The target is a CdiI immunity protein domain-containing protein from Micromonospora.

Target sequence: MPFETLTYLAQWFHQDYDLLAPTPADLVRDFLATEEPQTVEELRRDLDQLAATDPTEEEVRALWLDHARSSYDPVQHGSSYLEWIRQIREIVAAGS

Starting nanobody, numbered sequentially along the chain: EVQLVESGGGLVQAGGSLRLSCVASGIKHLSPNMAWYRQPPGNERDWVATIYIGVTDYADSVKGRFTVSRDNAKNTLYLQMNSLEPEDTATYYCWDDIREIWGQGTLVTVSS

Structure prediction before any mutation:
């Protein structure tokens, strides 16, 4: 399955995710701080590969919510699926 | 194909300890949401322990005696069982809560 590590990040967002960190972005930062450098690099590659496909909102929604079964829905918090992926990419890039 | 394979079961005397392993294959990352269940002979499958990111939880009957843990480098979920009692006799199953798949089980028999 392509995007296995992005899927893994999305699965960190279980039903109680909001007790783990103050914001979804902070939970992504905790993932980067906790996981091995190889996993973080795999996440970067997944994000770059996904972006290169020029995905639609629905394709990212399908990956993040339907396939990964994440409990965090960016649209319900005033964002979009594409903006959320862009935000994750910025967070990953900042940690380099 | 994703598979879960349990091991480490066997015959042990009351008061003893065992460590069960559940190895996941066909995946890059062990699911963040995993659990252990057990099925005593002639009975239904009962929840034993759950592990999520930042969370572990246990059935009252095993609290303080059993510990769930994971080793992501080995794609392995563990159940450390201490102070075993005859009532712990069961087939123990690994459960992937995200993929909704079971392992095949490993038998634990605790003798008096």
């Amino acid at each position: 399955m392509p995007f296995e590590t992005l899927t893994y990040l999305a699965q960190w967002f279980h039903q109680d995710y909001d007790l783990l960190a103050p914001t979804p972005a902070d939970l992504v930062r905790d993932f980067l701080a906790t996981e091995e450098p190889q996993t973080v690099e795999e996440l970067r590659r997944d994000l770059d590969q996904l972006a290169a496909t020029d995905p639609t909102e629905e394709e990212v929604r399908a990956l993040w919510l339907d396939h990964a079964r994440s409990s965090y829905d960016p649209v319900q918090h005033g964002s979009s699926y594409l903006e959320w992926i862009r935000q994750i990419r910025e967070i990953v890039a900042a940690g380099s | 194909e994703v598979q879960l394979v349990e091991s480490g079961g066997g015959l042990v005397q009351a008061g003893g300890s065992l460590r069960l392993s559940c190895v996941a294959s066909g995946i890059k990352h062990l699911s963040p949401n995993m659990a252990w269940y057990r099925q005593p002979p002639g009975n239904e499958r009962d929840w034993v322990a759950t592990i999520y990111i930042g969370v572990t939880d246990y059935a009252d009957s095993v609290k303080g005696r059993f510990t769930v843990s994971r080793d992501n480098a080995k794609n392995t979920l563990y159940l450390q069982m201490n102070s075993l009692e005859p009532e712990d006799t069961a087939t123990y199953y690994c459960w992937d809560d995200i993929r909704e798949i079971w392992g095949q089980g490993t038998l634990v028999t605790v003798s008096s």

Every structure and outcome here reflects a computed view of the interface, and none is a laboratory measurement.

## Variant 1

Ile27Asp/Ile53Leu ranks far lower than the starting design, which serves as the first template. In the template, Ile27 of CDR1 grazes target Glu4, while Ile53 of CDR2 lies against target Trp12 and Leu20 and makes a backbone hydrogen bond to target His14. The variant cannot be placed reliably, and neither replacement can be blamed alone.

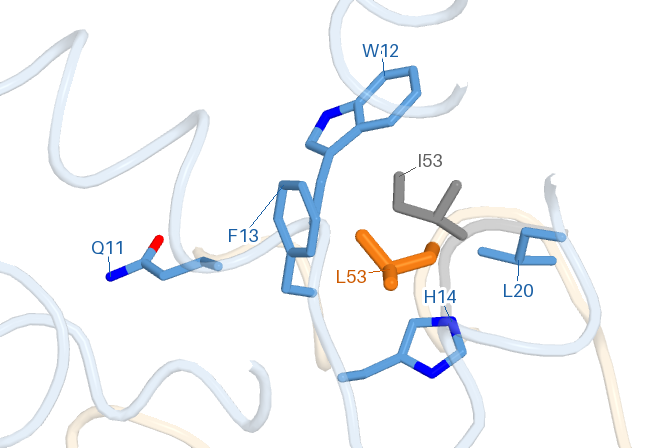
Ile53Leu is laid onto the template's pose, with the old side chain gray, the new one orange and target residues, including Trp12, His14 and Leu20, blue. Only one of the repeated predictions is pictured each time, with dashes for its possible hydrogen bonds; a bond that most other predictions lack is treated as absent in the text.

## Variant 2

Leu30Met/Ile53Trp comes out far behind in the prediction. Binder Leu30 only brushes target Tyr8 in the template, and the variant has no dependable pose. Tryptophan may be too bulky at position 53, but the pairing leaves this open.

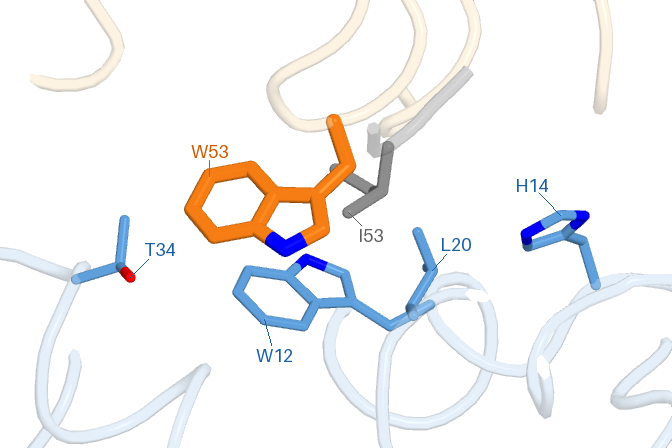
Ile53Trp is shown with target Trp12, His14, Leu20 and Thr34.

## Variant 3

With Tyr52Phe/Ile53Leu, the design ranks much lower. The template's Tyr52 rests on target His14, so two neighboring contact residues change together, one losing a hydroxyl and the other shifting its branch point. Conservative as these changes look, no convincing complex emerges.

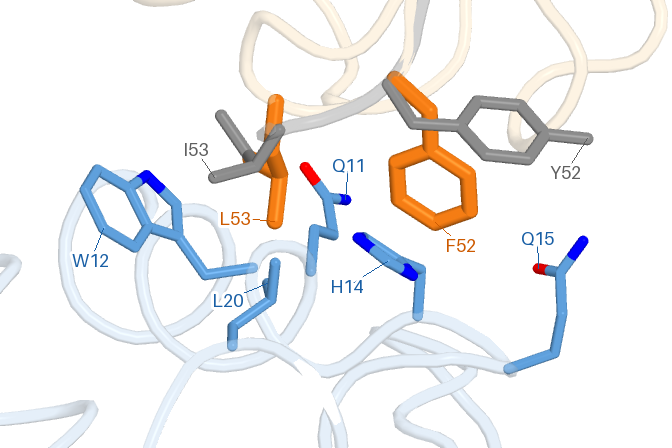
Tyr52Phe/Ile53Leu is overlaid on the template's pose near target Trp12, His14 and Leu20.

## Variant 4

Asn33His/Ile53Phe falls far behind the template. Rings replace both Asn33, which skims target His14, and the aliphatic Ile53 beside target Trp12. Crowding is plausible, although the pose is too uncertain to show it.

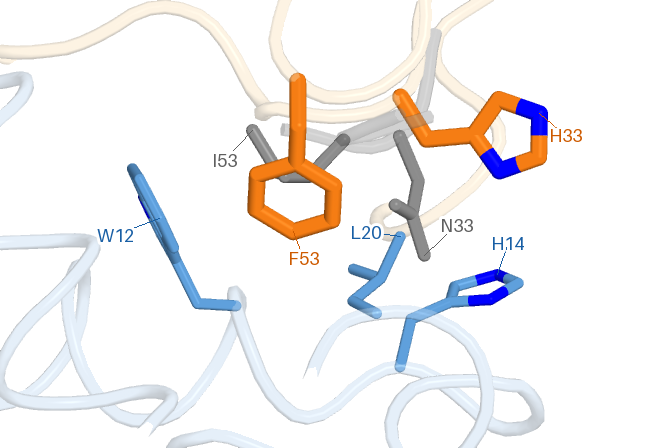
Asn33His/Ile53Phe appears with target Trp12, His14 and Leu20.

## Variant 5

The prediction puts His29Ser/Ile98Thr far lower. In the template, His29 hydrogen-bonds to target Thr5 and lies against Thr5, Tyr8 and Thr39, while Ile98 of CDR3 meets target Gln11. Both new side chains are smaller, and lost packing at either site could explain why the variant finds no clear position.

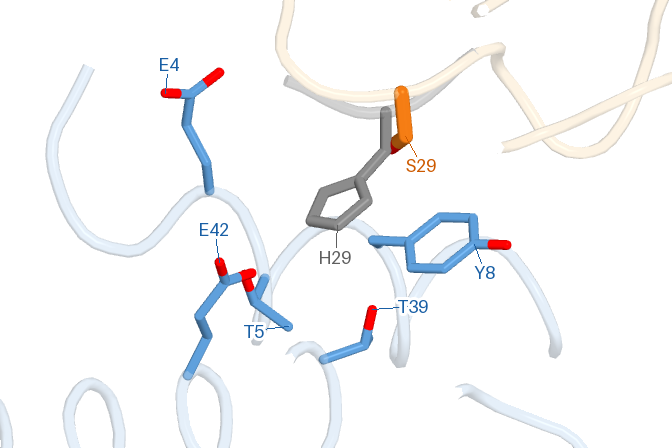
His29Ser is superimposed on the template's pose among target Thr5, Tyr8 and Thr39.

## Variant 6

On its own, Ile53Ser ranks lower. Ser53 still touches target Trp12 and hydrogen-bonds to target His14, but no longer reaches target Leu20. Elsewhere, binder Lys28 trades its backbone hydrogen bond to target Glu4 for a salt bridge with target Glu42. Serine probably covers the nonpolar patch less well than isoleucine does.

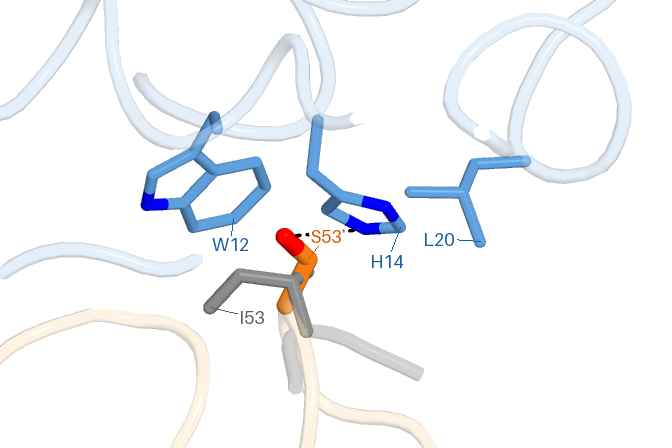
Ile53Ser is drawn beside target Trp12, His14 and Leu20.

## Variant 7

Asn33Ser comes out far ahead and becomes the template. Where asparagine made only glancing contact, the smaller serine settles against target His14. Binder Tyr52 gains hydrogen bonds to the backbone of target Trp12 and His14, plus contact with target Tyr17, while binder Ile53 loses its backbone hydrogen bond and its contact with target Leu20. The shorter side chain seems to let the neighboring loop seat differently, so a replacement can act well beyond its own contacts.

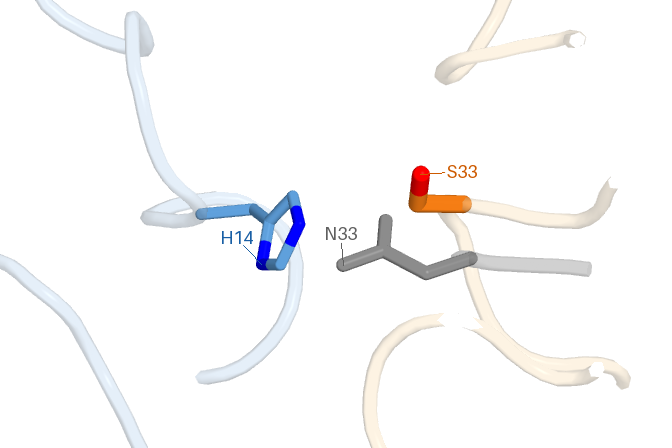
Asn33Ser is shown next to target His14.

## Variant 8

Tyr52Phe ranks far below the new template. Tyr52 bonds to the target backbone and packs against target His14, Tyr17 and Leu20. Phenylalanine keeps the ring but lacks the hydroxyl, and the pose becomes unreliable, suggesting that this template depends on those hydrogen bonds.

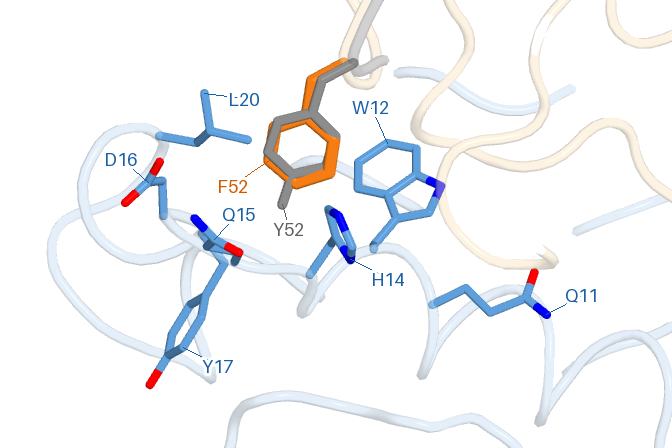
Tyr52Phe appears among target Trp12, His14, Tyr17 and Leu20.

## Variant 9

Tyr52Phe/Gly54Arg ranks higher, and both replacements are carried forward. Phe52 lies against target His14 and Leu20 without the tyrosine's hydrogen bonds. Arg54 forms a salt bridge with target Asp30, where glycine had no lasting contact. Only Arg54 separates this design from variant 8, so the charge pair apparently supplies an anchor that makes the hydroxyl dispensable.

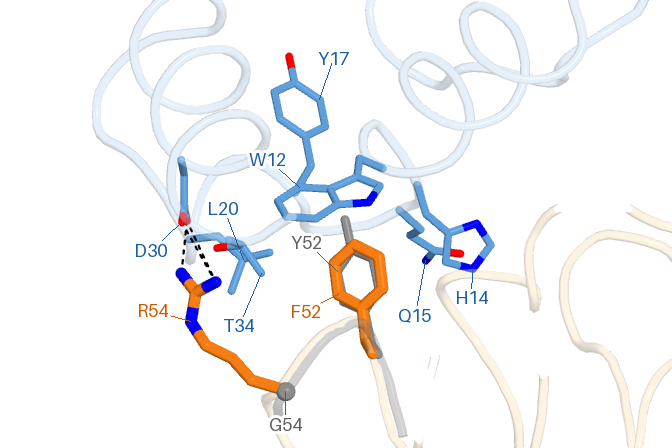
Tyr52Phe/Gly54Arg is shown with target His14, Leu20 and Asp30.

## Variant 10

Arg99Ile comes out far behind. Binder Arg99 only brushes target Gln11 and Arg69, and isoleucine makes no persistent contact. Such faint contacts do not explain so large a drop.

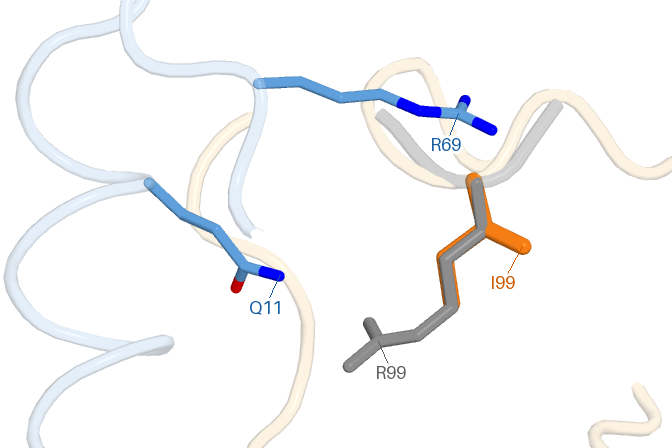
Arg99Ile is drawn near target Gln11 and Arg69.

## Variant 11

A much lower rank follows from Ile27Tyr/Arg54Leu. Position 27 loses its light touch on target Glu4, and Leu54 merely grazes target Thr34 instead of pairing with target Asp30. Binder Lys28 gains a salt bridge to target Glu42. The missing Asp30 pair is a likely cost, though this variant does not isolate it.

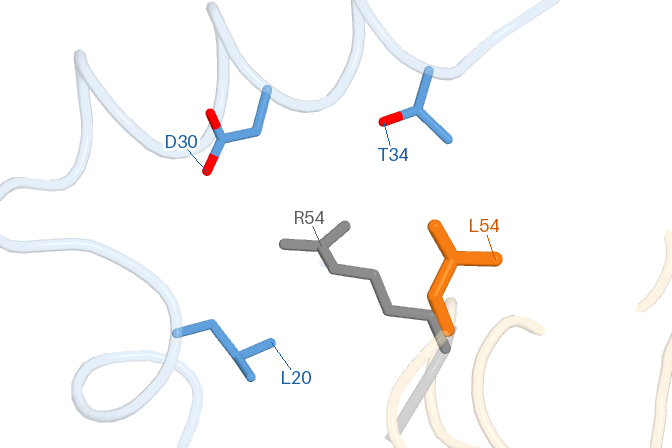
Arg54Leu appears with target Leu20, Asp30 and Thr34.

## Variant 12

Ser33Thr/Ile53Tyr ranks far lower. Ser33 and Ile53 sit against target His14 and Trp12, respectively, and enlarging both leaves no trustworthy pose. Either site may be short of room.

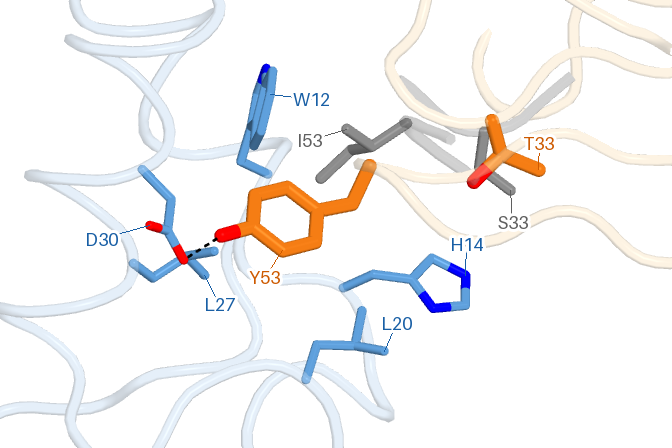
Ser33Thr/Ile53Tyr is shown among target Trp12, His14 and Leu20.

## Variant 13

Arg99Lys comes out behind the template. Lysine keeps the positive charge and the same marginal contacts with target Gln11 and Arg69. The smaller penalty than for isoleucine hints that charge helps, but the contacts do not reveal why arginine is preferred.

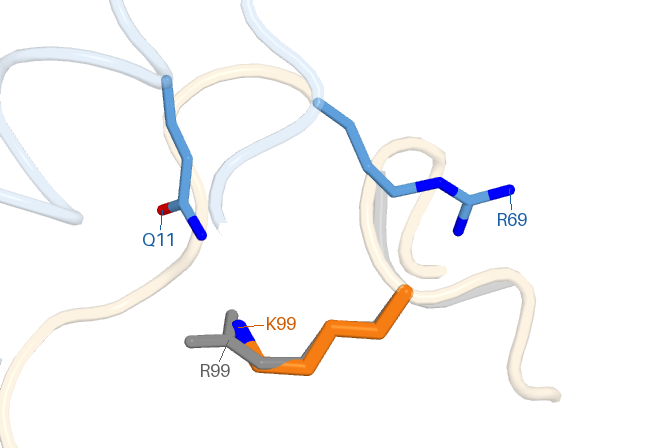
Arg99Lys is drawn beside target Gln11 and Arg69.

## Variant 14

The pair Arg54Lys/Arg99Tyr ranks much lower. Lysine could in principle preserve the salt bridge to target Asp30, but no reliable pose is available to check. Since position 99 is sensitive by itself, the result says little about lysine at 54.

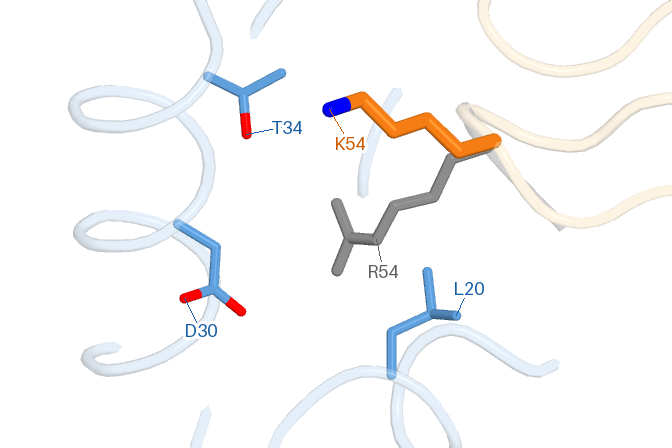
Arg54Lys is shown near target Leu20, Asp30 and Thr34.

## Variant 15

Arg54Leu alone falls far behind. Leucine cannot pair with target Asp30 and finds no stable contact, and binder Ser33 and Ile98 both lose their packing on target His14. The salt bridge thus appears to help hold the other loops in place.

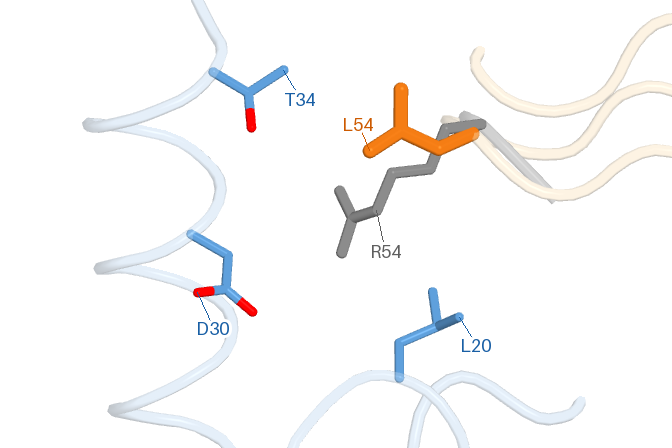
Arg54Leu is drawn with target Leu20, Asp30 and Thr34.

## Variant 16

Ser33Thr/Ile98Val ranks far below the template. Thr33 scarcely reaches target His14. Val98 keeps the isoleucine's contact with target Gln11 and its backbone hydrogen bond to target Arg69, but loses His14. Adding one methyl group and removing another seems to loosen the fit around this histidine, with each replacement's share unknown.

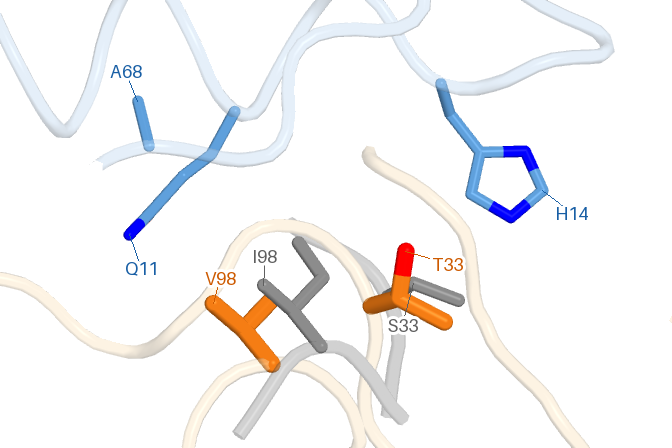
Ser33Thr/Ile98Val appears with target Gln11, His14 and Ala68.

## Variant 17

In the prediction, Arg54Asn/Ile98Leu comes out far behind. Asparagine removes the charge facing target Asp30, and leucine reshapes the side chain resting on target Gln11 and His14. The complex is too uncertain to separate these effects.

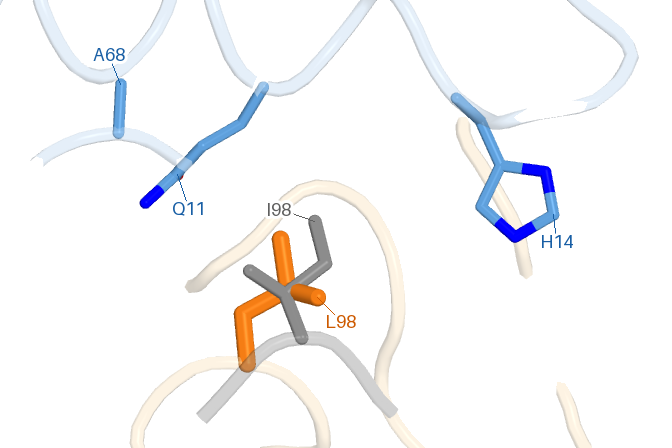
Ile98Leu is shown beside target Gln11, His14 and Ala68.

## Variant 18

Phe52Leu ranks about level with the template, which keeps Phe52. Leucine retains the contacts with target His14 and Leu20 and adds target Asp16. Binder Lys28 gains a salt bridge to target Glu42 and binder Arg54 meets target Leu20, while binder His29 and Ile98 lose packing on target Thr5 and His14, respectively. With Arg54 present, nonpolar bulk at position 52 seems sufficient without a ring.

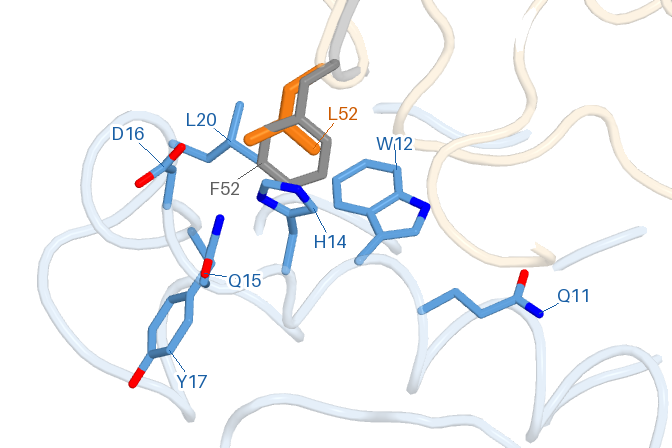
Phe52Leu is drawn among target His14, Asp16 and Leu20.

## Variant 19

His29Tyr/Leu30Phe comes out ahead, and both replacements are kept. Tyr29 preserves the histidine's contacts with target Thr5, Tyr8 and Thr39, adding packing on target Glu4 and a hydrogen bond to target Glu42. Phe30, like leucine, only skims target Tyr8. Binder Lys28 gains the salt bridge to Glu42, and binder Arg54 now rests on target Leu20 and hydrogen-bonds to its backbone. Tyrosine's longer reach is a plausible explanation, but a contribution from Phe30 cannot be excluded.

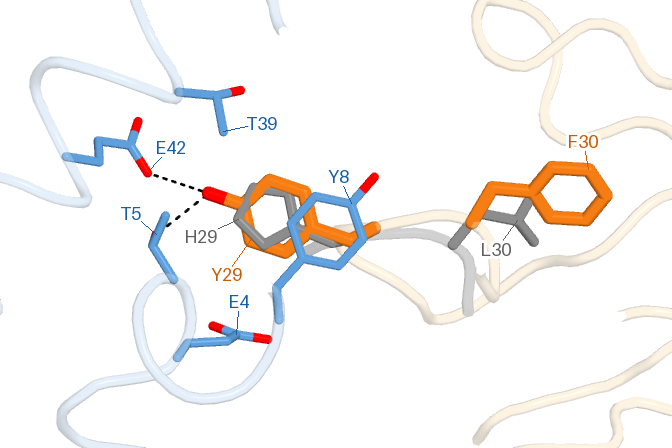
His29Tyr/Leu30Phe is shown with target Glu4, Thr5, Tyr8, Thr39 and Glu42.

## The final design

The best design overall is variant 19, carrying His29Tyr/Leu30Phe/Asn33Ser/Tyr52Phe/Gly54Arg. It ranks far higher than the start, and its interface is predicted with confidence.

Final sequence: EVQLVESGGGLVQAGGSLRLSCVASGIKYFSPSMAWYRQPPGNERDWVATIFIRVTDYADSVKGRFTVSRDNAKNTLYLQMNSLEPEDTATYYCWDDIREIWGQGTLVTVSS

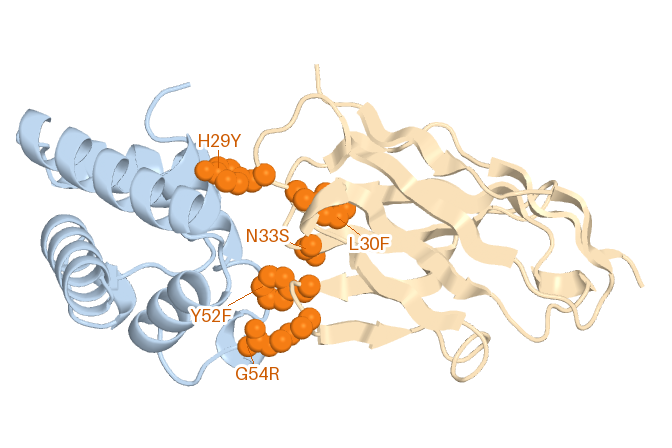
The whole final complex shows the target in pale blue and the binder in pale orange, with side chains that differ from the start as orange spheres.

## What this target wants from a binder

The predictions favor a close fit around target His14, supplied by a small serine at binder position 33, a sizeable nonpolar side chain at 52 and isoleucine at 98. Beside these, binder Ile53 covers target Trp12 and Leu20.

Polar anchors flank this core. Arginine at 54 pairs with target Asp30, while in CDR1 Lys28 pairs with target Glu42 and a hydrogen-bonding aromatic residue at 29 lies against target Thr5, Tyr8 and Thr39. In the final model, binder Asp97 also hydrogen-bonds to target His14 and binder Glu100 pairs with target Arg69, though no variant tests either.

The predictions disfavor removing the charge at 54, dropping the Tyr52 hydroxyl without Arg54 in place, and replacing Arg99 despite its sparse contacts. Every variant that alters Ile53 or Ile98 also ranks lower, although only Ile53Ser tests such a change alone, so both isoleucines are best kept.